# Tracing substitutions in a nanobody designed against arsenate reductase

The target was arsenate reductase from *Ignatzschineria*.

Target sequence: MIVYGIKNCDTMKKAFTWLDNHKIDYQFQDYRNPPLPAETLLELIDKIGLDQLVNKRSTSWRALSESEKKSVMERSEAVAILQAHPTLIKRPVVVTADQAFVGFSDALYSETFLK

Starting nanobody, numbered sequentially along its chain: EVQLLESGGGLVQPGGSLRLSCAASGFTSDDIYMSWVRQAPGKGPEWVSGINLFTDKTYYADSVQGRFTISRDNSKNTLYLQMNSLRAEDTAVYYCARSNMGYYSFRESGDNFDSRGQGTLVTVSS

Computed backbone of the complex, before any changes:
């Protein structure tokens, strides 16, 4: 299982605390430095969808032009924008053998990992 | 490239104390755990203690619980191990290590730790 995100984020801290407390193993990968490869981003887009993956409440979203806001919601154009502005990506992003999802809640993680 | 440099080892009598330091040139953005691992003469590596860099939660092997304290100073990129009530069986070369894996997998792979420093020797002898 891989968890993507950034350090110094309260939501990331909550997710790692929950996983550690439940003895669920994971690999962490920062998606800001270096930016995620195009192939990885396309896989996330295909599994999660751009509507769920992109944080439209972020400072990075507000800084985009109207053209860039349209382009980042198109699969063919999104990768370059997400690589240039990785904080557009919601966090955490979790990829398991059979699922991919974004965000943290106790309910989401309990249903995903505890059956 | 992250470099890890251990220091603070030495000769100490049983019951004594030492404080080990591990200076890092910088943590990578992928690092989630740092740990102390020791290797006694003629034995394999043994995981001693770890800290989650996101939560600051600390973990200890049963053999050192209550005697050792792991800590860090984020402003100096430095990891510490305060060792109290030292025993002869604590004699080892102590390495610091980093991981992008959860503490459970790193702890289980203590035999195959990927330390980049030379370690620091702790000798506990009367």
């Amino acid at each position: 299982m891989i968890v993507y995100g950034i350090k110094n984020c309260d939501t990331m801290k909550k997710a790692f605390t929950w996983l550690d407390n439940h003895k669920i193993d994971y690999q962490f990968q920062d998606y800001r430095n270096p930016p995620l490869p195009a192939e990885t981003l396309l896989e996330l887009i295909d599994k999660i969808g751009l509507d769920q993956l992109v944080n439209k409440r972020s400072t990075s979203w507000r800084a985009l032009s109207e053209s860039e806001k349209k382009s980042v919601m198109e699969r063919s154009e999104a990768v370059a924008i997400l690589q240039a502005h990785p904080t557009l990506i919601k966090r955490p992003v979790v990829v398991t053998a059979d699922q991919a999802f974004v965000g943290f809640s106790d309910a989401l993680y309990s249903e995903t990992f505890l059956k | 490239e992250v470099q890890l440099l251990e220091s603070g080892g030495g000769l100490v009598q049983p019951g004594g104390s030492l404080r080990l330091s591990c200076a890092a040139s910088g943590f990578t953005s992928d690092d989630i755990y740092m740990s102390w691992v020791r290797q006694a003469p003629g034995k394999g590596p043994e995981w001693v203690s770890g800290i989650n860099l996101f939560t600051d939660k600390t973990y200890y092997a049963d053999s050192v619980q209550g005697r050792f304290t792991i800590s860090r100073d984020n402003s100096k990129n430095t990891l510490y191990l305060q060792m109290n009530s030292l025993r002869a069986e604590d004699t080892a070369v102590y390495y610091c290590a980093r991981s992008n894996m959860g503490y459970y997998s790193f702890r289980e792979s203590g035999d195959n730790f990927d330390s980049r420093g030379q370690g620091t020797l702790v000798t506990v002898s009367s």

All structures and changes in binding described here were predicted by computation, and none was measured.

## 1. F54R

Replacing the binder's Phe54, in CDR2, with arginine was expected to hurt. The substitution traded an aromatic ring for a positive charge, but neither version had a reliably placed complex, so contacts could not explain the result. The starting design remained the current lead.

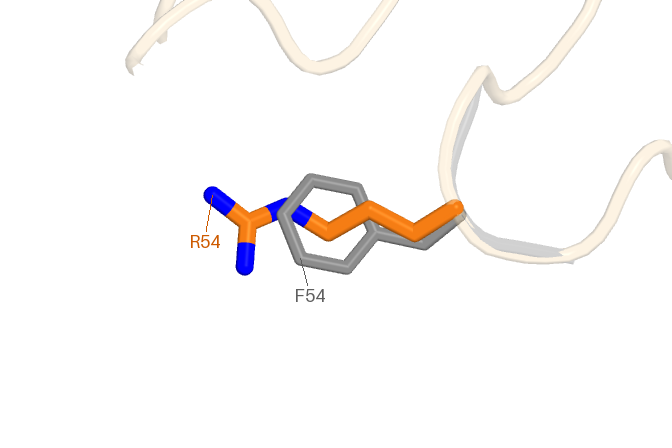
F54R, with the old binder overlaid on the new pose, the old side chain gray and the new one orange; target residues, blue in the close-ups, are too distant to appear here. These views use one predicted model apiece and draw its polar contacts as dashes; the description keeps to bonds found in a majority of the models.

## 2. F54Y/N100D

The pair F54Y/N100D was also expected to hurt. It added a hydroxyl in CDR2 and a negative charge in CDR3. The binder's placement stayed uncertain, leaving neither substitution individually to blame, and both were dropped.

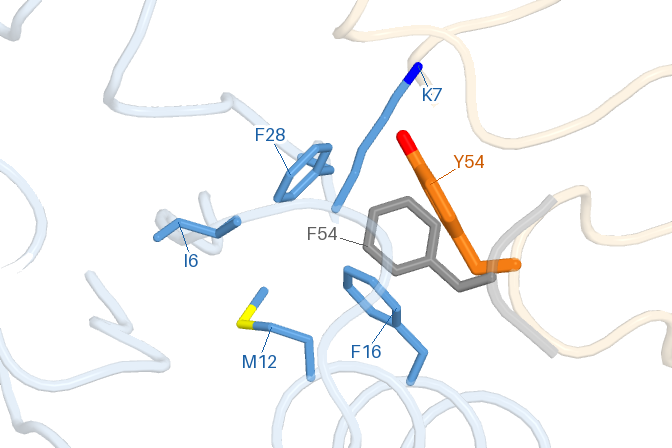
F54Y, shown with target Ile6, Lys7, Met12, Phe16 and Phe28.

## 3. D30N

In CDR1, D30N was expected to help, and it became the current lead. A credible complex now emerged, with the binder's Asn30 resting against target Gln29 and hydrogen-bonding to the backbone of target Asp30. Exchanging a carboxylate for an amide probably relieved repulsion from that acidic residue while supplying a hydrogen-bond donor.

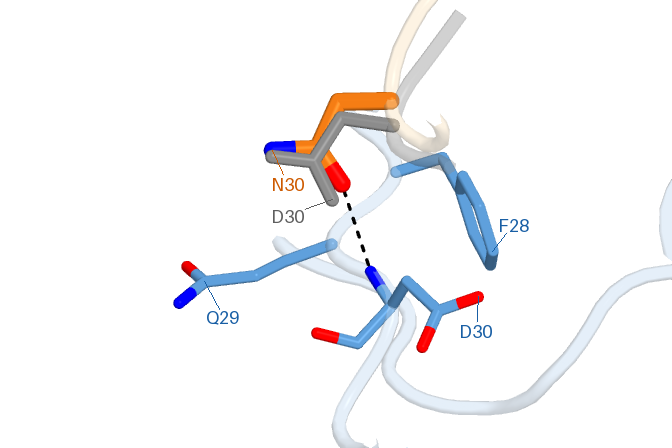
D30N beside target Phe28, Gln29 and Asp30.

## 4. S29Y

S29Y, also in CDR1, was expected to make little difference and was not kept. Like serine, tyrosine lay against target Asp30. It also reached target Asn33, but the backbone hydrogen bond to target Lys7 disappeared, as did the bond from binder Tyr59 to target Asp20. Gains and losses may have cancelled.

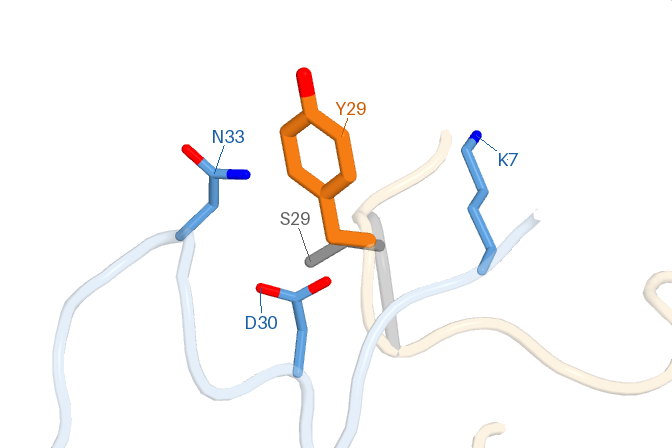
S29Y with target Lys7, Asp30 and Asn33.

## 5. Y104D

The CDR3 substitution Y104D was expected to hurt badly and was discarded. The binder's Tyr104 had leaned on target Lys23; with aspartate, the complex could no longer be modelled reliably. An acid might seem a good partner for lysine, but nearby target Asp25 may have repelled it.

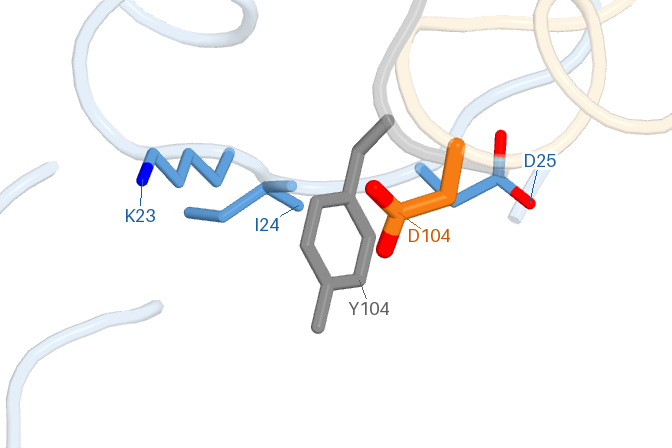
Y104D near target Lys23, Ile24 and Asp25.

## 6. N30F

N30F was expected to hurt severely, so the binder kept Asn30. That CDR1 residue had contacted target Gln29 and bonded to the backbone of target Asp30, whereas phenylalanine left the docking uncertain. Its bulky ring cannot make that hydrogen bond, a plausible reason for the loss.

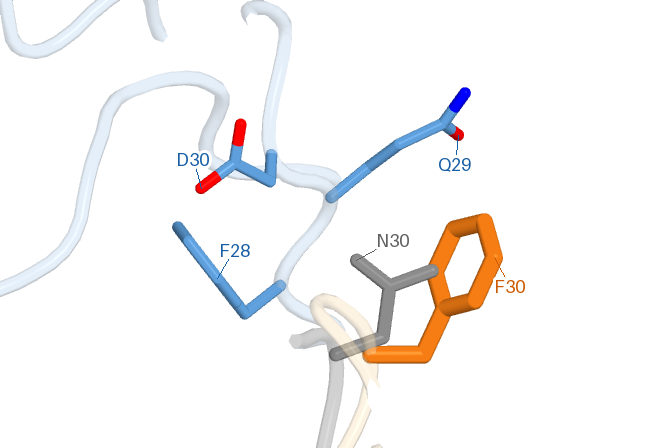
N30F alongside target Phe28, Gln29 and Asp30.

## 7. N52Y/Y104E

Together, N52Y/Y104E were expected to hurt greatly, and the current lead stood. Binder Asn52, in CDR2, had hydrogen-bonded to target Asp20 and Tyr26, while Tyr104 had met target Lys23. No dependable arrangement remained afterwards. Crowding at 52 or another acid at 104 could have been responsible.

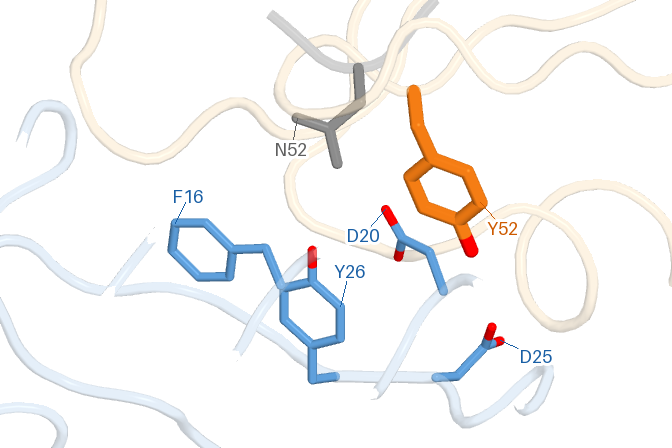
N52Y among target Phe16, Asp20, Asp25 and Tyr26.

## 8. Y104P

Y104P was expected neither to help nor to hurt appreciably, and was not adopted. Proline sat against target Asp25 instead of Lys23, while binder Asn52, Tyr59 and Ser105 lost hydrogen bonds to target Tyr26, Asp20 and Asp25, respectively. This tolerance suggested that aspartate's charge, more than the missing ring, had been the trouble in Y104D.

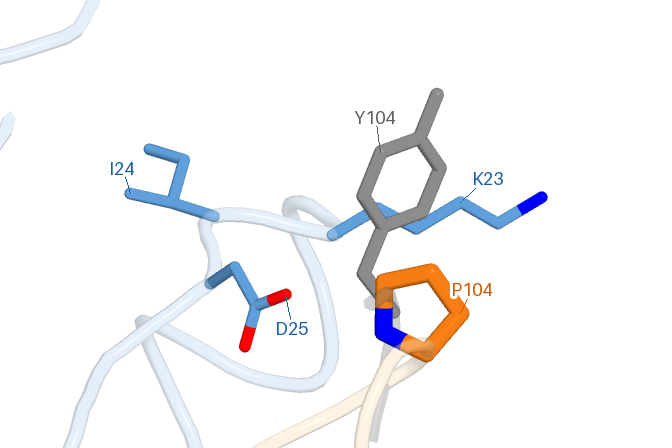
Y104P with target Lys23, Ile24 and Asp25.

## 9. K57N

The CDR2 substitution K57N was expected to help and joined D30N in the current lead. Lysine had only grazed target Asn21, whereas asparagine hydrogen-bonded to target Thr17. The shorter, neutral side chain may have let the loop settle against this helix. Binder Tyr33 gained contact with target Asp20, and Phe54 with target Asn8 and Cys9, although binder Tyr59 lost its bond to Asp20.

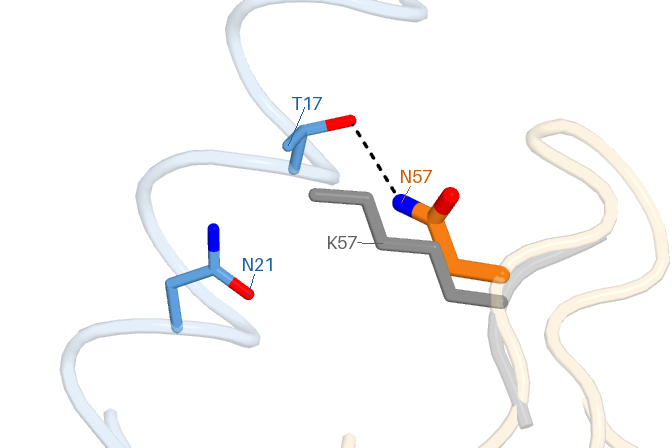
K57N next to target Thr17 and Asn21.

## 10. N52K

N52K was expected to hurt considerably and was rejected. Lysine turned the hydrogen bond with target Asp20 into a salt bridge, and binder Asn100 gained a bond to the backbone of target Phe28. However, binder Tyr33 lost both its hydrogen bond and its packing with Asp20, and Phe54 left target Cys9. The longer side chain may have disrupted more than its charge pairing repaid.

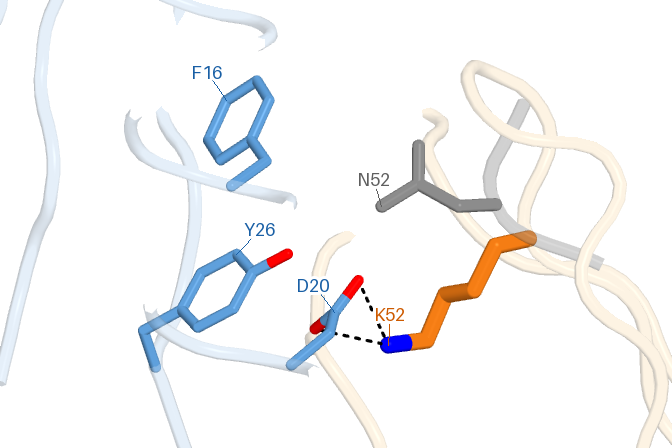
N52K with target Phe16, Asp20 and Tyr26.

## 11. T28V/T55I

Combining T28V in CDR1 with T55I in CDR2 was expected to hurt, and neither was retained. Binder position 28 stayed at the fringe of target Lys7. Position 55 extended its contact from target Lys13 to Phe16, Thr17 and Asp20 as well. Despite further gains elsewhere, binder Ser29, Ile32 and Tyr33 lost packing against target Asp30, Phe16 and Asp20, respectively. Broader coverage of the helix may have come at CDR1's expense.

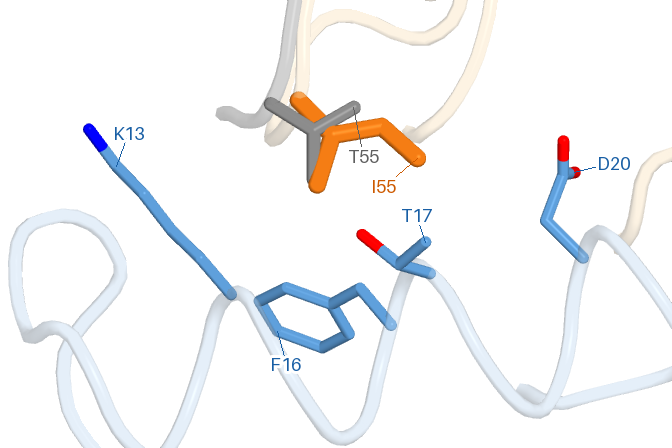
T55I facing target Lys13, Phe16, Thr17 and Asp20.

## 12. N30Q/D31L

The CDR1 pair N30Q/D31L was expected to hurt markedly and was set aside. Glutamine preserved the bond to the backbone of target Asp30, but position 31 lost its backbone bond to target Lys7. Although new backbone bonds formed elsewhere, binder Ile32 withdrew from target Phe16, and Phe54 from target Asn8 and Cys9. The side chains may have altered how the whole loop sat.

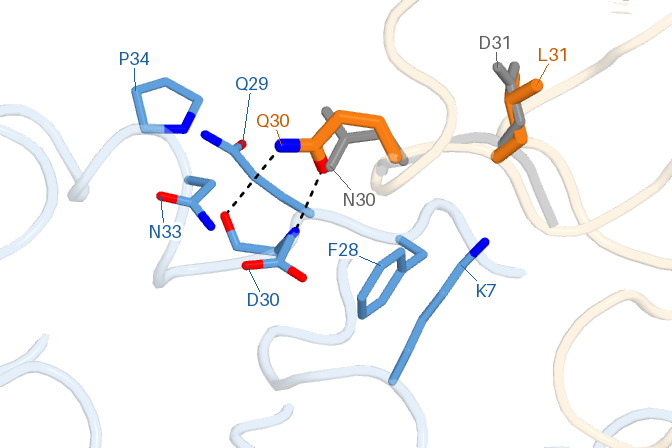
N30Q/D31L with target residues including Lys7, Gln29, Asp30 and Asn33.

## 13. S29D/D31K

S29D/D31K was expected to hurt sharply, leaving the current lead unchanged. Both original CDR1 residues had bonded to target Lys7 through their backbones, and those bonds vanished. The binder's new Asp29 sat close to the similarly charged target Asp30, while Lys31 found no lasting partner. Repulsion and lost anchoring probably contributed.

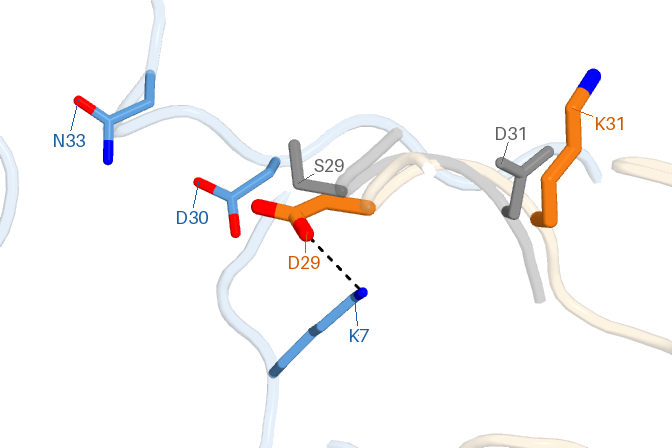
S29D/D31K near target Lys7, Asp30 and Asn33.

## 14. R107L

In CDR3, R107L was expected to hurt, so arginine stayed. Neither side chain touched the target consistently, and direct contacts did not explain the outcome. The effect may have been indirect, since binder Ile32, Tyr33 and Phe54 lost packing against target Phe16, Asp20 and Cys9, respectively.

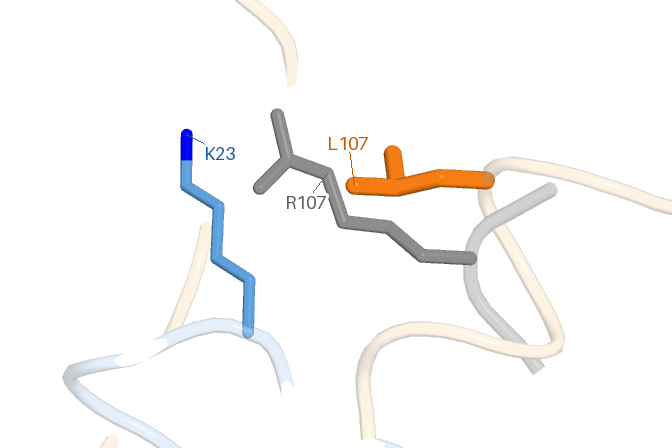
R107L, shown with target Lys23.

## 15. I32L/F54I

I32L/F54I was expected to help, and both substitutions entered the current lead. In CDR1, Leu32 kept contact with target Phe16 and Phe28 and added Tyr26. In CDR2, Ile54 retained target Lys7, Lys13 and Phe16 but gave up Asn8, Cys9 and Met12.

CDR3 rearranged too. Its Tyr103 exchanged packing against target Asp20 for a backbone hydrogen bond and settled onto target Ile24 and Asp25, while binder Tyr104 and Ser105 lost contacts. The new aliphatic pair may have fitted the target's aromatic patch better, though neither substitution was tested alone.

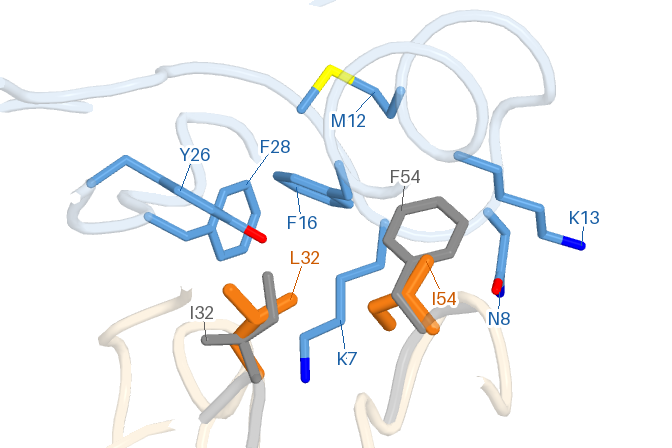
I32L/F54I amid target residues including Lys7, Lys13, Phe16, Tyr26 and Phe28.

## 16. N100Y

N100Y, in CDR3, was expected to hurt and was not carried forward. Asparagine had rested against target Gln27 and shared a main-chain hydrogen bond with target Phe28; tyrosine merely brushed target Tyr26 and Gln27. Binder Leu32 also lost target Phe16. The larger residue probably prevented the backbones from pairing closely.

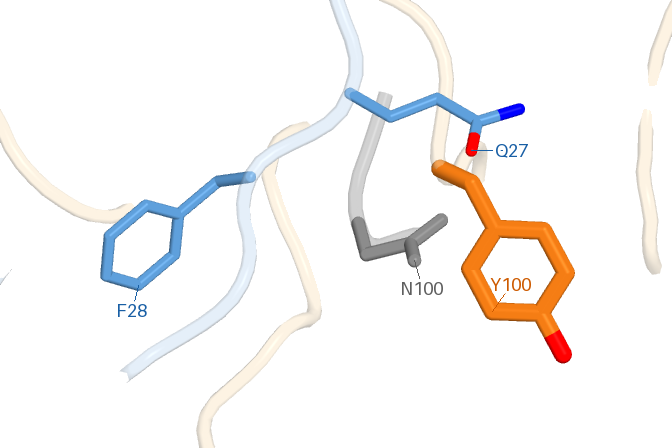
N100Y beside target Gln27 and Phe28.

## 17. I54V/Y103L

The pair I54V/Y103L was expected to hurt, and the current lead was kept. Valine met the same target residues as isoleucine. In CDR3, Leu103 held the backbone bond to target Asp20 but lay against that residue instead of Lys23, Ile24 and Asp25. Reduced coverage of this target loop may have mattered, as may binder Leu32 losing target Phe28.

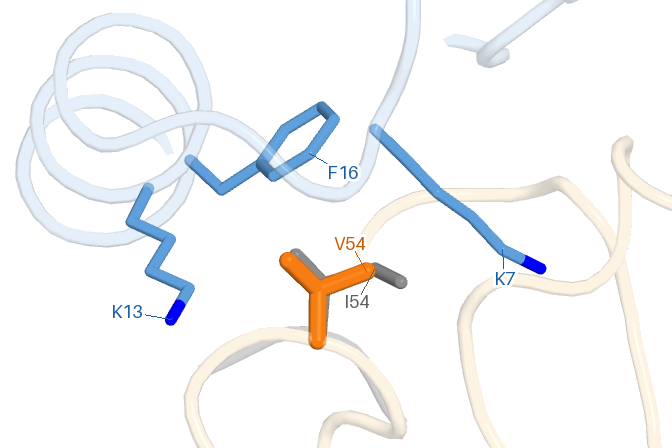
I54V with target Lys7, Lys13 and Phe16.

## 18. N100Y/Y104M

N100Y/Y104M was expected to hurt and was dropped. Where binder Tyr104 had by now made only glancing contact, methionine lay against target Lys23 and bonded through its backbone to target Asp25. Yet Tyr100 again lacked the main-chain bond to target Phe28, and binder Arg107 lost a salt bridge to Asp25. Methionine's contacts apparently could not compensate.

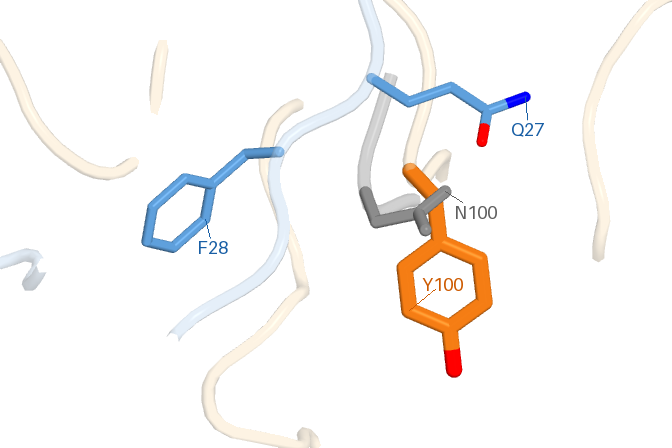
N100Y near target Gln27 and Phe28.

## What the predictions favored

The best design carried D30N/I32L/F54I/K57N. It was predicted to bind far better than the start, with a confidently modelled interface.

Final sequence: EVQLLESGGGLVQPGGSLRLSCAASGFTSNDLYMSWVRQAPGKGPEWVSGINLITDNTYYADSVQGRFTISRDNSKNTLYLQMNSLRAEDTAVYYCARSNMGYYSFRESGDNFDSRGQGTLVTVSS

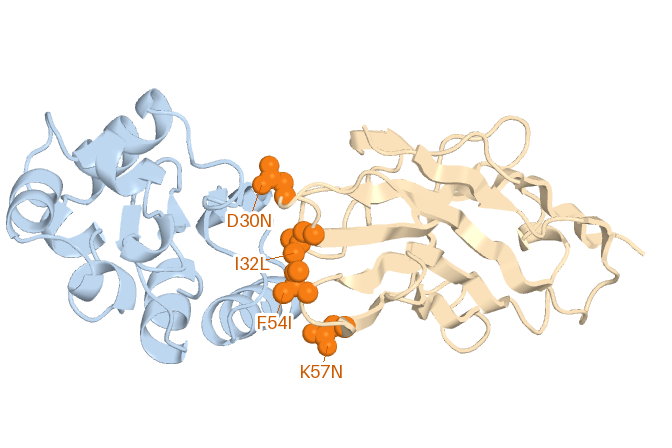
The whole final complex, with the target pale blue, the binder pale orange and side chains that differ from the start as orange spheres.

In CDR1, the predictions favored a small neutral amide at 30, bonded to the backbone of target Asp30, and a loop shape that let Thr28, Ser29 and Asp31 offer their backbones to target Lys7. Leucine at 32 and isoleucine at 54 together suited the hydrophobic surface around target Phe16.

Along the target helix, the models preferred uncharged hydrogen-bonding groups: Tyr33 and Asn52 met target Asp20, and Tyr59 met target Asn21. Asparagine was favored over lysine at 57, although its bond to target Thr17 was not among the final contacts. In CDR3, Asn100 and Gly102 paired with the backbone of target Phe28 and Tyr26, Tyr103 covered target Lys23 to Asp25, and Arg107 supplied a positive partner for Asp25.

The predictions argued against aromatic bulk at binder positions 30 and 100, lysine at 52, leucine at 107 and an acid at 104. With less certainty, because the substitutions came in pairs, they also disfavored an acid at 29 and replacing Asp31. A new salt bridge or broader packing did not by itself improve predicted binding when neighboring contacts were lost along the way.